# Mutating a helical minibinder against shikimate kinase

The target was shikimate kinase from a Candidatus Kaiserbacteria bacterium: MANLTLIGMAGAGKSHVGRRLAERLGYEFLDIDTYLENQYGKELEKIVEELGDERFIDVEGKAIIEATNGRDAHVFSPGGSSVYEPEAMDHLGKISRIVYLRVPFETIQKRIGDSPERMGRIIGIKGQSFRELYDKRAVLYEKYAHHVVDIGEDAEATLKKIFGFLDMEEAAHA

The starting binder had 63 residues: MTPEEAFEAANERWEARKAQFYEIYELVKEGKYTGPVSLEEAKRLYDEASAEYDRAFEAKKAQ

Backbone model:
């Protein structure tokens, strides 16, 4: 069975949707942020502070390839900045179907824009507005995604959309 | 060489090797690459520079 990868902005609900998707498929769920935190023994925010944006992007890209290589029957959830590493994204595209969970800017801003801590964790925010970062990332997410799903607050509706385009590739007939 | 100087040198090598790797990587993807350094060798050099960076960073941080 092919793997699935969920990409999108921080605050899009990738982990929440990803865990539910994996449960429904009988797949394992792999959160790349958690993988990195386990490797470093510290919270992701502290890893980013220690390494800086450019080094973190590099470390994240290598972690994606390492953690996902040779796996099947998985839902992968890489961090929102993973799209800045072409080798890692091309790898994910070879081993999985990439689904972009697209949330409107205003919704993402509401979820994370009032938290200095969460805003400070956003790779590449320095030197530009949050709107500018969102717009640039949306282009990259759309570039790499096999499927784009516009999501609202209802995770079940999101899962239905994902299953809608997976039907013809599944061995099971519902 | 001080730990700080070693880190600066390692950072410069890392940046150079990353840039070289991705330049070759993109040209290979497009079927346009004809240079003498293979994609595999460029990747090896990039990984080597990454490891040097990590060691130098940790040595600097321990100061």
């Amino acid at each position: 069975m092919a793997n699935l990868t969920l990409i999108g902005m921080a605050g899009a609900g990738k982990s929440h949707v990803g865990r539910r998707l994996a449960e429904r498929l009988g797949y394992e769920f792999l959160d790349i942020d958690t993988y990195l935190e386990n490797q470093y023994g510290k919270e992701l925010e502290k890893i980013v502070e220690e390494l800086g944006d450019e080094r973190f992007i590099d470390v994240e890209g290598k972690a994606i390839i390492e953690a996902t290589n040779g796996r099947d029957a998985h839902v992968f959830s890489p961090g929102g900045s993973s799209v800045y590493e072409p080798e890692a994204m091309d790898h994910l595209g070879k081993i999985s179907r990439i689904v972009y969970l697209r949330v409107p800017f205003e919704t993402i801003q509401k979820r994370i824009g009032d938290s200095p801590e969460r805003m400070g964790r956003i790779i590449g925010i320095k030197g530009q507005s949050f709107r500018e970062l969102y717009d640039k990332r949306a282009v990259l997410y759309e570039k790499y995604a096999h499927h784009v799903v516009d999501i609202g607050e209802d995770a079940e509706a999101t899962l239905k959309k994902i299953f809608g385009f997976l039907d013809m590739e599944e061995a099971a007939h519902a | 060489m001080t730990p700080e100087e070693a880190f600066e040198a390692a950072n410069e090598r890392w940046e150079a090797r990353k840039a070289q790797f991705y330049e070759i990587y993109e040209l290979v993807k497009e079927g346009k690459y004809t240079g003498p350094v293979s994609l595999e060798e460029a990747k090896r050099l990039y990984d080597e520079a990454s490891a040097e960076y990590d060691r130098a960073f940790e040595a600097k941080k321990a100061q």

The site was rich in charged residues. Binder helix 1 ran from the target's Arg55 and Asp58 across a mostly acidic patch of Glu85, Pro86, Glu87 and Asp90. Helix 2 shared some of those partners and also reached the target's Glu50 and Lys62.

All structures and binding effects here were computed, so experiments could tell a different story. Each trial was built on, and compared with, the best design up to that point, called the reference. Mutations always refer to the binder.

## Trial 1: Y22Q + Y25R + F57W

Binder Tyr22 and Tyr25 lay against target Pro86 and Glu87, hydrogen bonding to Glu85 and Asp90 respectively. Binder Phe57 rested on target Glu50.

The combination was predicted to impair binding severely, and no reliable bound arrangement emerged. Exchanging two rings for flexible polar chains may have uncovered the proline, though no single mutation could be blamed.

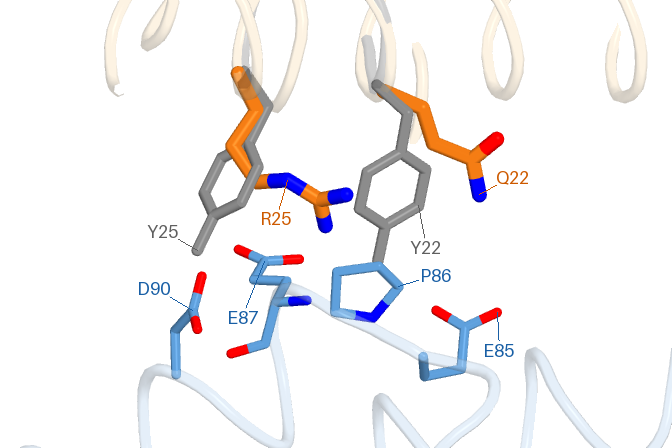
Y25R and Y22Q overlaid on the reference pose, with old side chains gray, new ones orange, and target Glu85, Pro86, Glu87 and Asp90 blue. The close-ups each come from a single predicted structure, whose polar contacts are dashed; only those that persist from model to model count as bonds in the text.

## Trial 2: W14L

The binder's Trp14 leaned on target Arg55 and Asp58. Leucine in its place was expected to reduce affinity sharply, and the binder could not be placed with confidence. Leucine is hydrophobic too, but probably could not replace the broad indole face, which suits packing against an arginine.

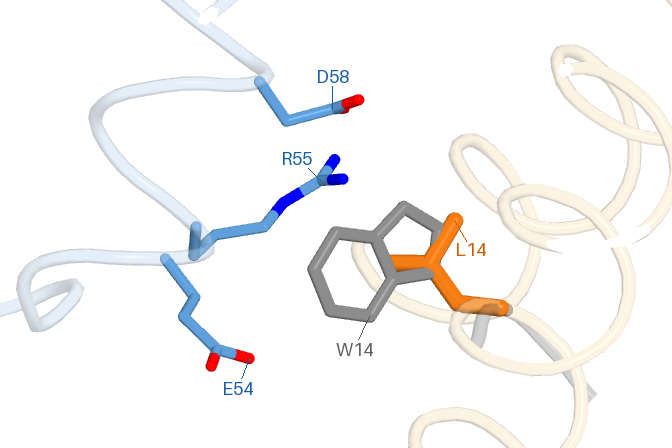
W14L overlaid on the reference pose beside target Glu54, Arg55 and Asp58.

## Trial 3: K18R + F21M + D47L

Binder Lys18 formed salt bridges with target Asp58 and Glu85. Binder Phe21 sat against target Glu87, and binder Asp47 paired with target Lys62.

Together these mutations were predicted to impair binding greatly, leaving the pose uncertain. Arginine preserved the positive charge, so its different shape, the missing ring or the removed acid could each have been responsible.

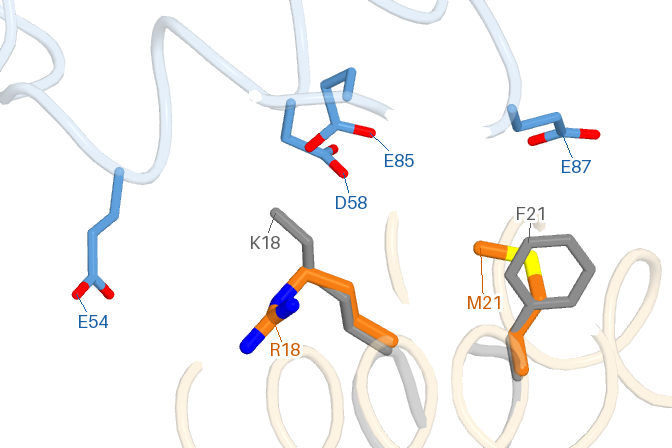
K18R and F21M on the reference pose, with target Glu54, Asp58, Glu85 and Glu87.

## Trial 4: S50N + F57A + K61H

On binder helix 2, Ser50 made a backbone hydrogen bond with target Arg55. Phe57 touched target Glu50, while Lys61 paired with that same acid and sat near the like-charged target Lys42.

This set was expected to reduce affinity heavily. No dependable complex was obtained, but weakening both Glu50 contacts or enlarging position 50 were plausible causes.

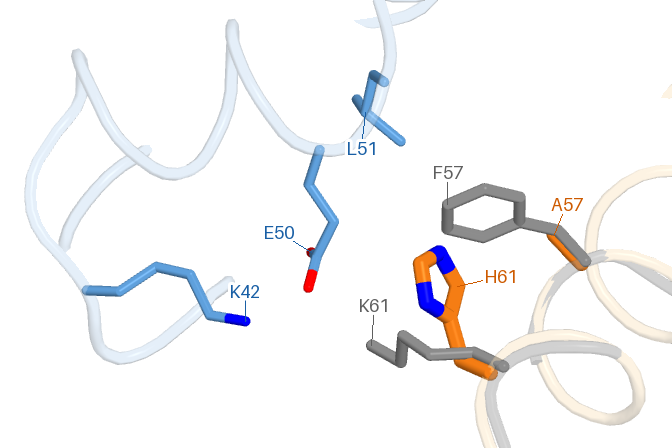
K61H and F57A on the reference pose, with target Lys42, Glu50 and Leu51.

## Trial 5: Y25L

Binder Tyr25 covered target Pro86 and Glu87 and hydrogen bonded to Asp90. On its own, leucine was predicted to impair binding severely, with no well-defined pose. The position apparently needed more than hydrophobicity, perhaps a flat ring, a hydrogen-bonding group or both.

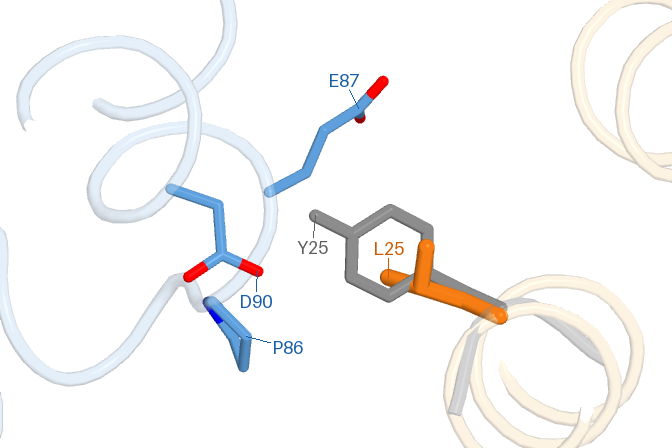
Y25L overlaid on the reference pose near target Pro86, Glu87 and Asp90.

## Trial 6: Y46R

Binder Tyr46 rested against target Asp58 and hydrogen bonded to it. Arginine was predicted to improve binding greatly, and Y46R became part of the reference.

Arg46 took a different partner, forming a salt bridge with target Glu87. Elsewhere, binder Tyr22 gained packing against target Glu85, binder Ser50 added a hydrogen bond to target Arg55, and binder Lys43 was no longer close to target Lys62. An extra positive charge beside the acidic patch likely outweighed the lost tyrosine contacts.

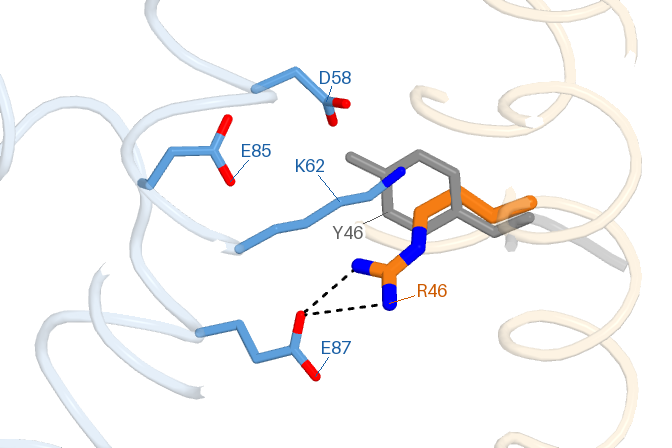
Y46R with target Asp58, Lys62, Glu85 and Glu87.

## Trial 7: Y22F + E26D + D54V

Binder Tyr22 spanned target residues 85 to 87, hydrogen bonding to Glu85 and the Glu87 backbone. Binder Glu26 only grazed target Pro86, and binder Asp54 paired with target Arg55.

The trio was expected to reduce affinity sharply and gave no trustworthy pose. Removing the tyrosine hydroxyl and the acid facing Arg55 may have cost polar anchors on both helices.

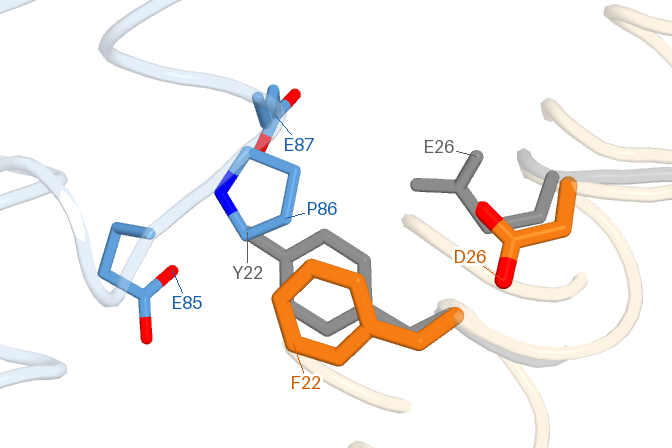
Y22F and E26D on the reference pose, with target Glu85, Pro86 and Glu87.

## Trial 8: E15D + K18L + D47S

Binder Glu15 had no consistent partner, and binder Asp47 now just brushed target Lys62. Binder Lys18 still bridged target Asp58 and Glu85.

These changes were predicted to impair binding strongly, and the binder's placement was unresolved. Putting leucine between two acids was the most obvious suspect, although it was not tested alone.

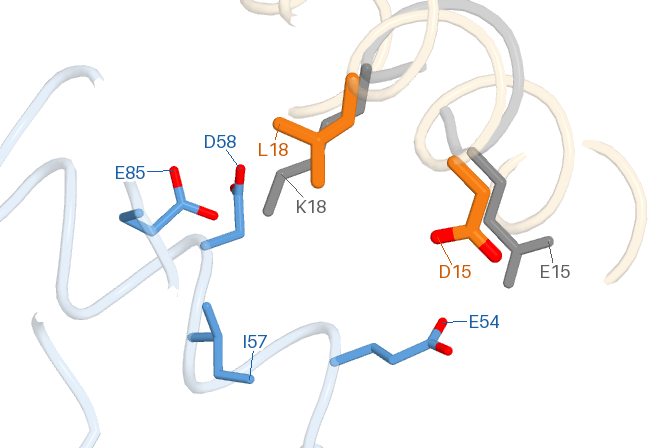
K18L and E15D on the reference pose, with target Glu54, Ile57, Asp58 and Glu85.

## Trial 9: K18P + F21L + K43Q

Besides the bridging Lys18, this trial changed two binder residues that met target Glu87: Phe21 by packing and Lys43 through a salt bridge.

The variant was expected to reduce affinity greatly, with no credible complex. It removed two positive charges facing acids, and proline, which lacks a backbone NH, may also have distorted helix 1.

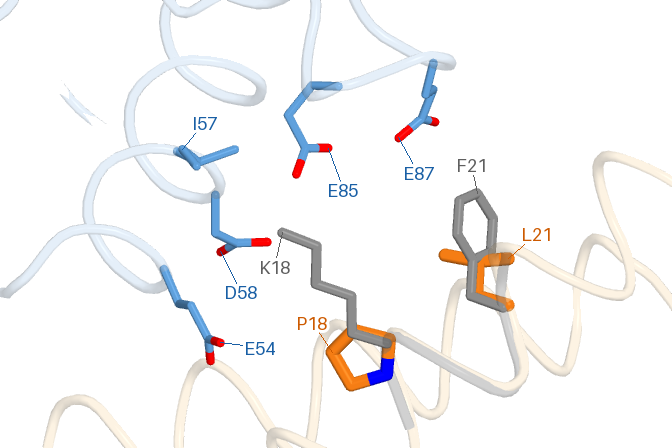
K18P and F21L on the reference pose, with target Glu54, Ile57, Asp58, Glu85 and Glu87.

## Trial 10: E15Q + K43L + K61R

Binder Glu15 lacked a lasting contact, while binder Lys43 and Lys61 paired with target Glu87 and Glu50 respectively. Mutating all three was predicted to impair binding severely. The pose was too uncertain to read, but losing the charge at position 43 offered a reasonable explanation.

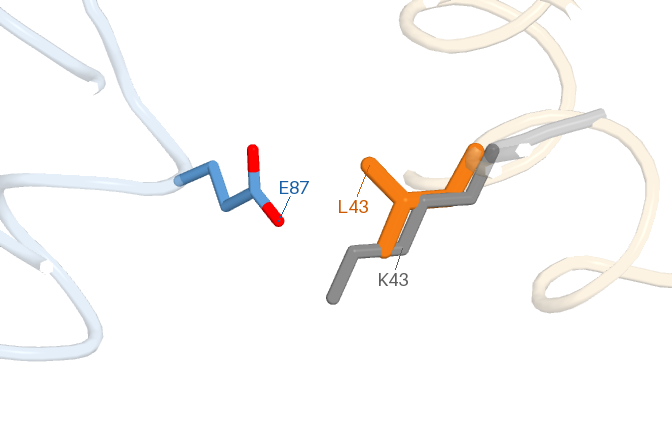
K43L overlaid on the reference pose beside target Glu87.

## Trial 11: E15T + Y25R + D47L

Of these binder residues, only Tyr25 was substantially engaged, touching target Pro86, Glu87 and Asp90. The combination was expected to reduce affinity steeply, and no convincing pose emerged. Given Y25L, losing the tyrosine was a likely cause, even with a replacement whose charge complemented the patch.

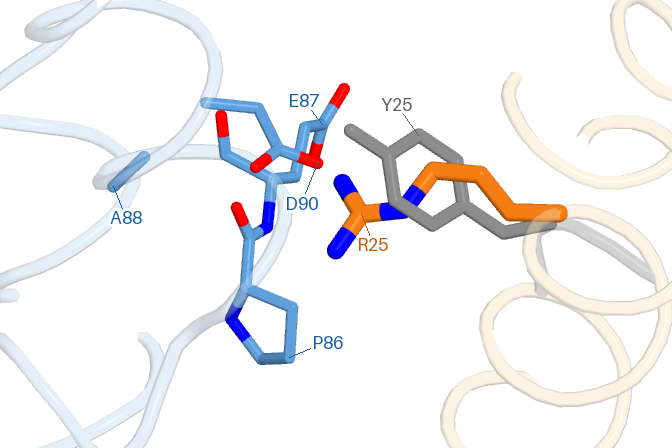
Y25R on the reference pose, with target Pro86, Glu87, Ala88 and Asp90.

## Trial 12: Y22H + K29R + Y53W

Binder Tyr22 packed and hydrogen bonded along target residues 85 to 87. Binder Lys29 paired with target Asp90, and binder Tyr53 lay on target Arg55.

This set was predicted to improve binding, and all three mutations joined Y46R in the reference.

His22 retained only the contact with target Pro86. Arg29 kept the salt bridge, though near the positive target Lys143, and Trp53 covered target Leu51 as well as Arg55. Binder Tyr25 also gained packing against target Asp90, and binder Glu26 paired with target Lys143. The larger ring and added contacts may have offset the lost hydrogen bonds, but their contributions were not separated.

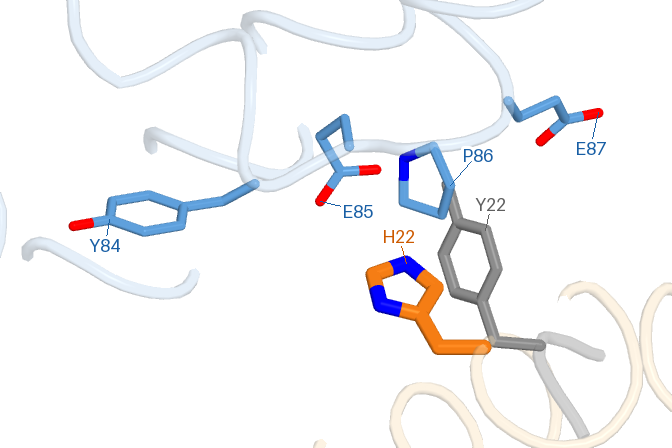
Y22H with target Tyr84, Glu85, Pro86 and Glu87.

## Trial 13: W14N + H22L + R29K

Binder Trp14 lay across target Glu54, Arg55 and Asp58, while binder His22 and Arg29 met target Pro86 and Asp90 respectively. The mutations were expected to reduce affinity drastically, leaving no reliable pose. As with W14L, removing the indole could have been enough.

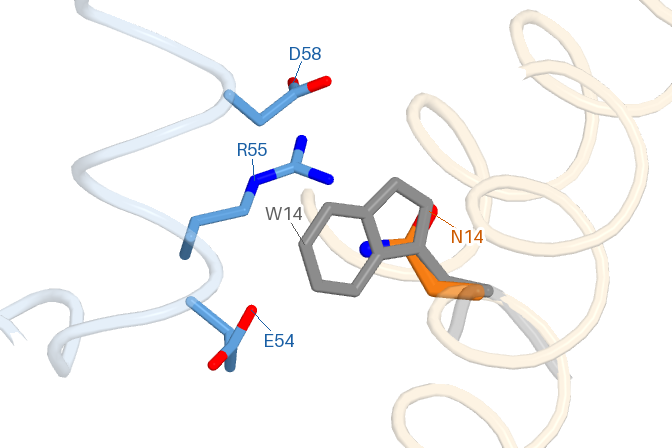
W14N on the reference pose, with target Glu54, Arg55 and Asp58.

## Trial 14: A9L

Binder Ala9 made no persistent contact with the target. Leucine was predicted to leave binding essentially unchanged and was not kept. It found no regular partner either, which probably explained why the extra bulk mattered so little.

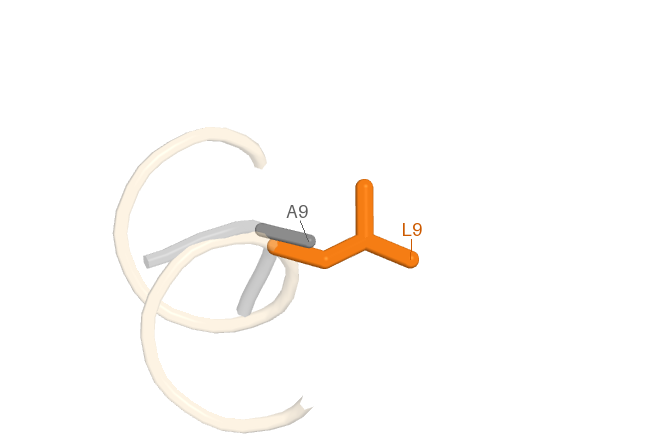
A9L, with no target residue near enough to be drawn.

## Trial 15: S50N

Binder Ser50 held target Arg55 through two hydrogen bonds, one involving backbone. Asparagine was expected to reduce affinity greatly.

Asn50 still hydrogen bonded to Arg55 and packed against it, but the backbone bond disappeared, as did binder Phe21's contact with target Glu87. Binder His22 gained a hydrogen bond to target Glu85, and binder Arg29 gained packing against target Asp90. The larger side chain may have shifted the fit, though these mixed changes did not explain so large a drop.

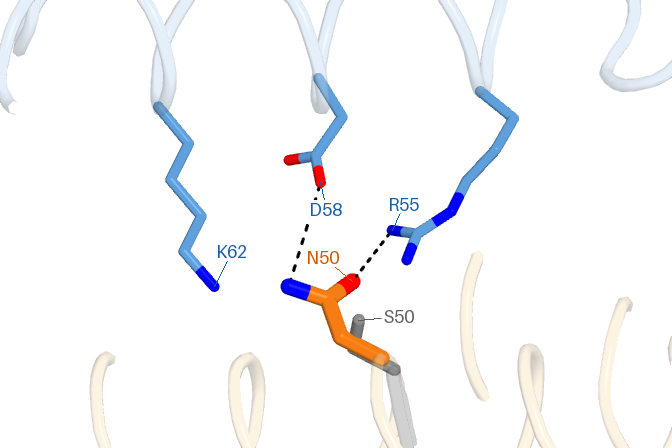
S50N with target Arg55, Asp58 and Lys62.

## Trial 16: Y25H

Binder Tyr25 rested on target Pro86, Glu87 and Asp90, hydrogen bonding to the last. Histidine was predicted to impair binding, so tyrosine stayed.

His25 kept the Pro86 contact and the hydrogen bond but lost the other packing, and binder Lys18 parted from target Asp58. A smaller polar ring seemed to be a partial substitute, consistent with a milder penalty than leucine had incurred.

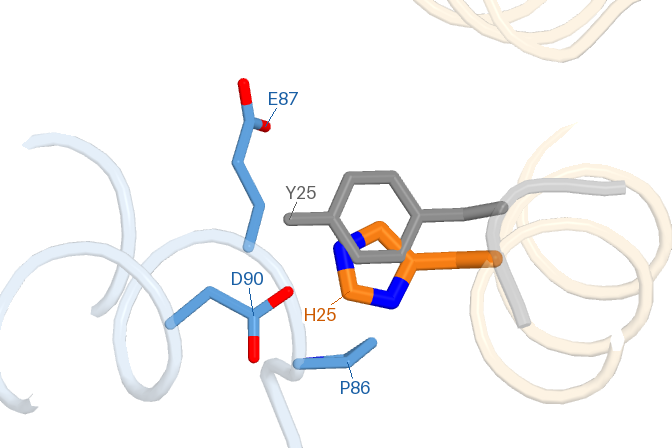
Y25H with target Pro86, Glu87 and Asp90.

## Trial 17: E15R + E26L + K43R

Binder Glu15 skimmed target Glu54, while binder Glu26 and Lys43 formed salt bridges with target Lys143 and Glu87 respectively. The three mutations were expected to enhance affinity and were carried forward.

Arg15 paired with target Glu54, Leu26 traded its salt bridge for packing against target Pro86, and Arg43 maintained the link to target Glu87. Binder Arg46 and Lys61 came near the like-charged target Lys62 and Lys42. Better overall charge matching and more cover for the proline probably outweighed that repulsion, although no mutation was isolated.

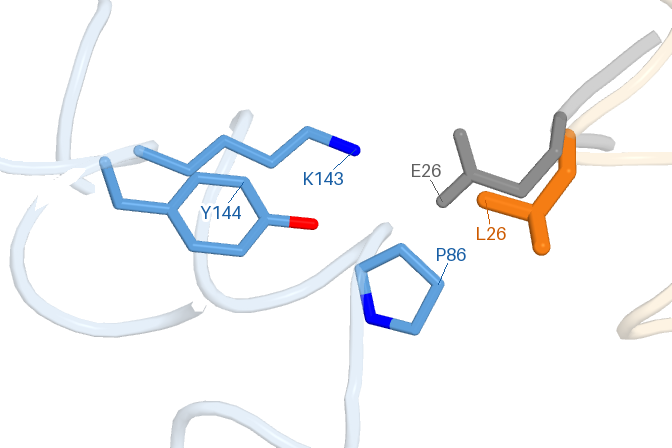
E26L with target Pro86, Lys143 and Tyr144.

## Final design: E15R + Y22H + E26L + K29R + K43R + Y46R + Y53W

The best design came from trial 17, and its accumulated mutations were predicted to improve binding greatly over the start: MTPEEAFEAANERWRARKAQFHEIYLLVREGKYTGPVSLEEARRLRDEASAEWDRAFEAKKAQ

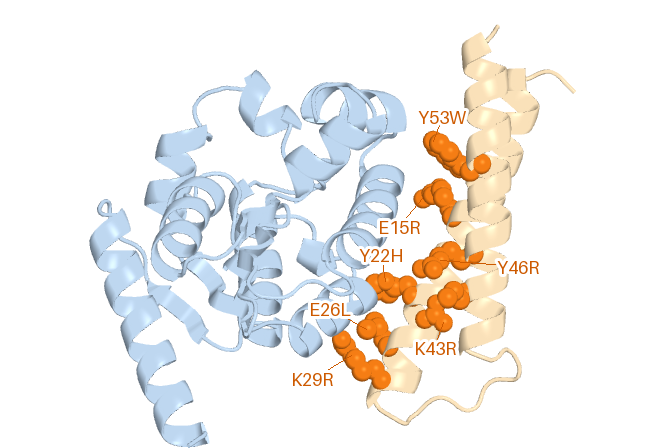
The final complex, with the target pale blue, the binder pale orange and side chains differing from the start as orange spheres.

## What this target wanted from a binder

The predictions favored positive side chains facing the target's acids. In the confidently modelled final interface, binder Arg15 met target Glu54, Lys18 bridged target Asp58 and Glu85, Arg29 met target Asp90, and Arg43 and Arg46 shared target Glu87. Only Arg46 had its benefit shown alone.

They also favored large rings, most clearly binder Trp14 over target Glu54, Arg55 and Asp58, and binder Tyr25 over target Pro86, Glu87 and Asp90. Binder Phe21, His22 and Leu26 added packing around the latter patch. Target Arg55 was met by the binder's small Ser50, aromatic Trp53 and acidic Asp54, so charge needed matching locally.

The clearest things to avoid were shrinking the rings at binder positions 14 and 25 or making them aliphatic, and enlarging Ser50 to asparagine. Removing the charges at binder positions 18, 43 or 54 also looked unfavorable, though that evidence came only from combined mutations.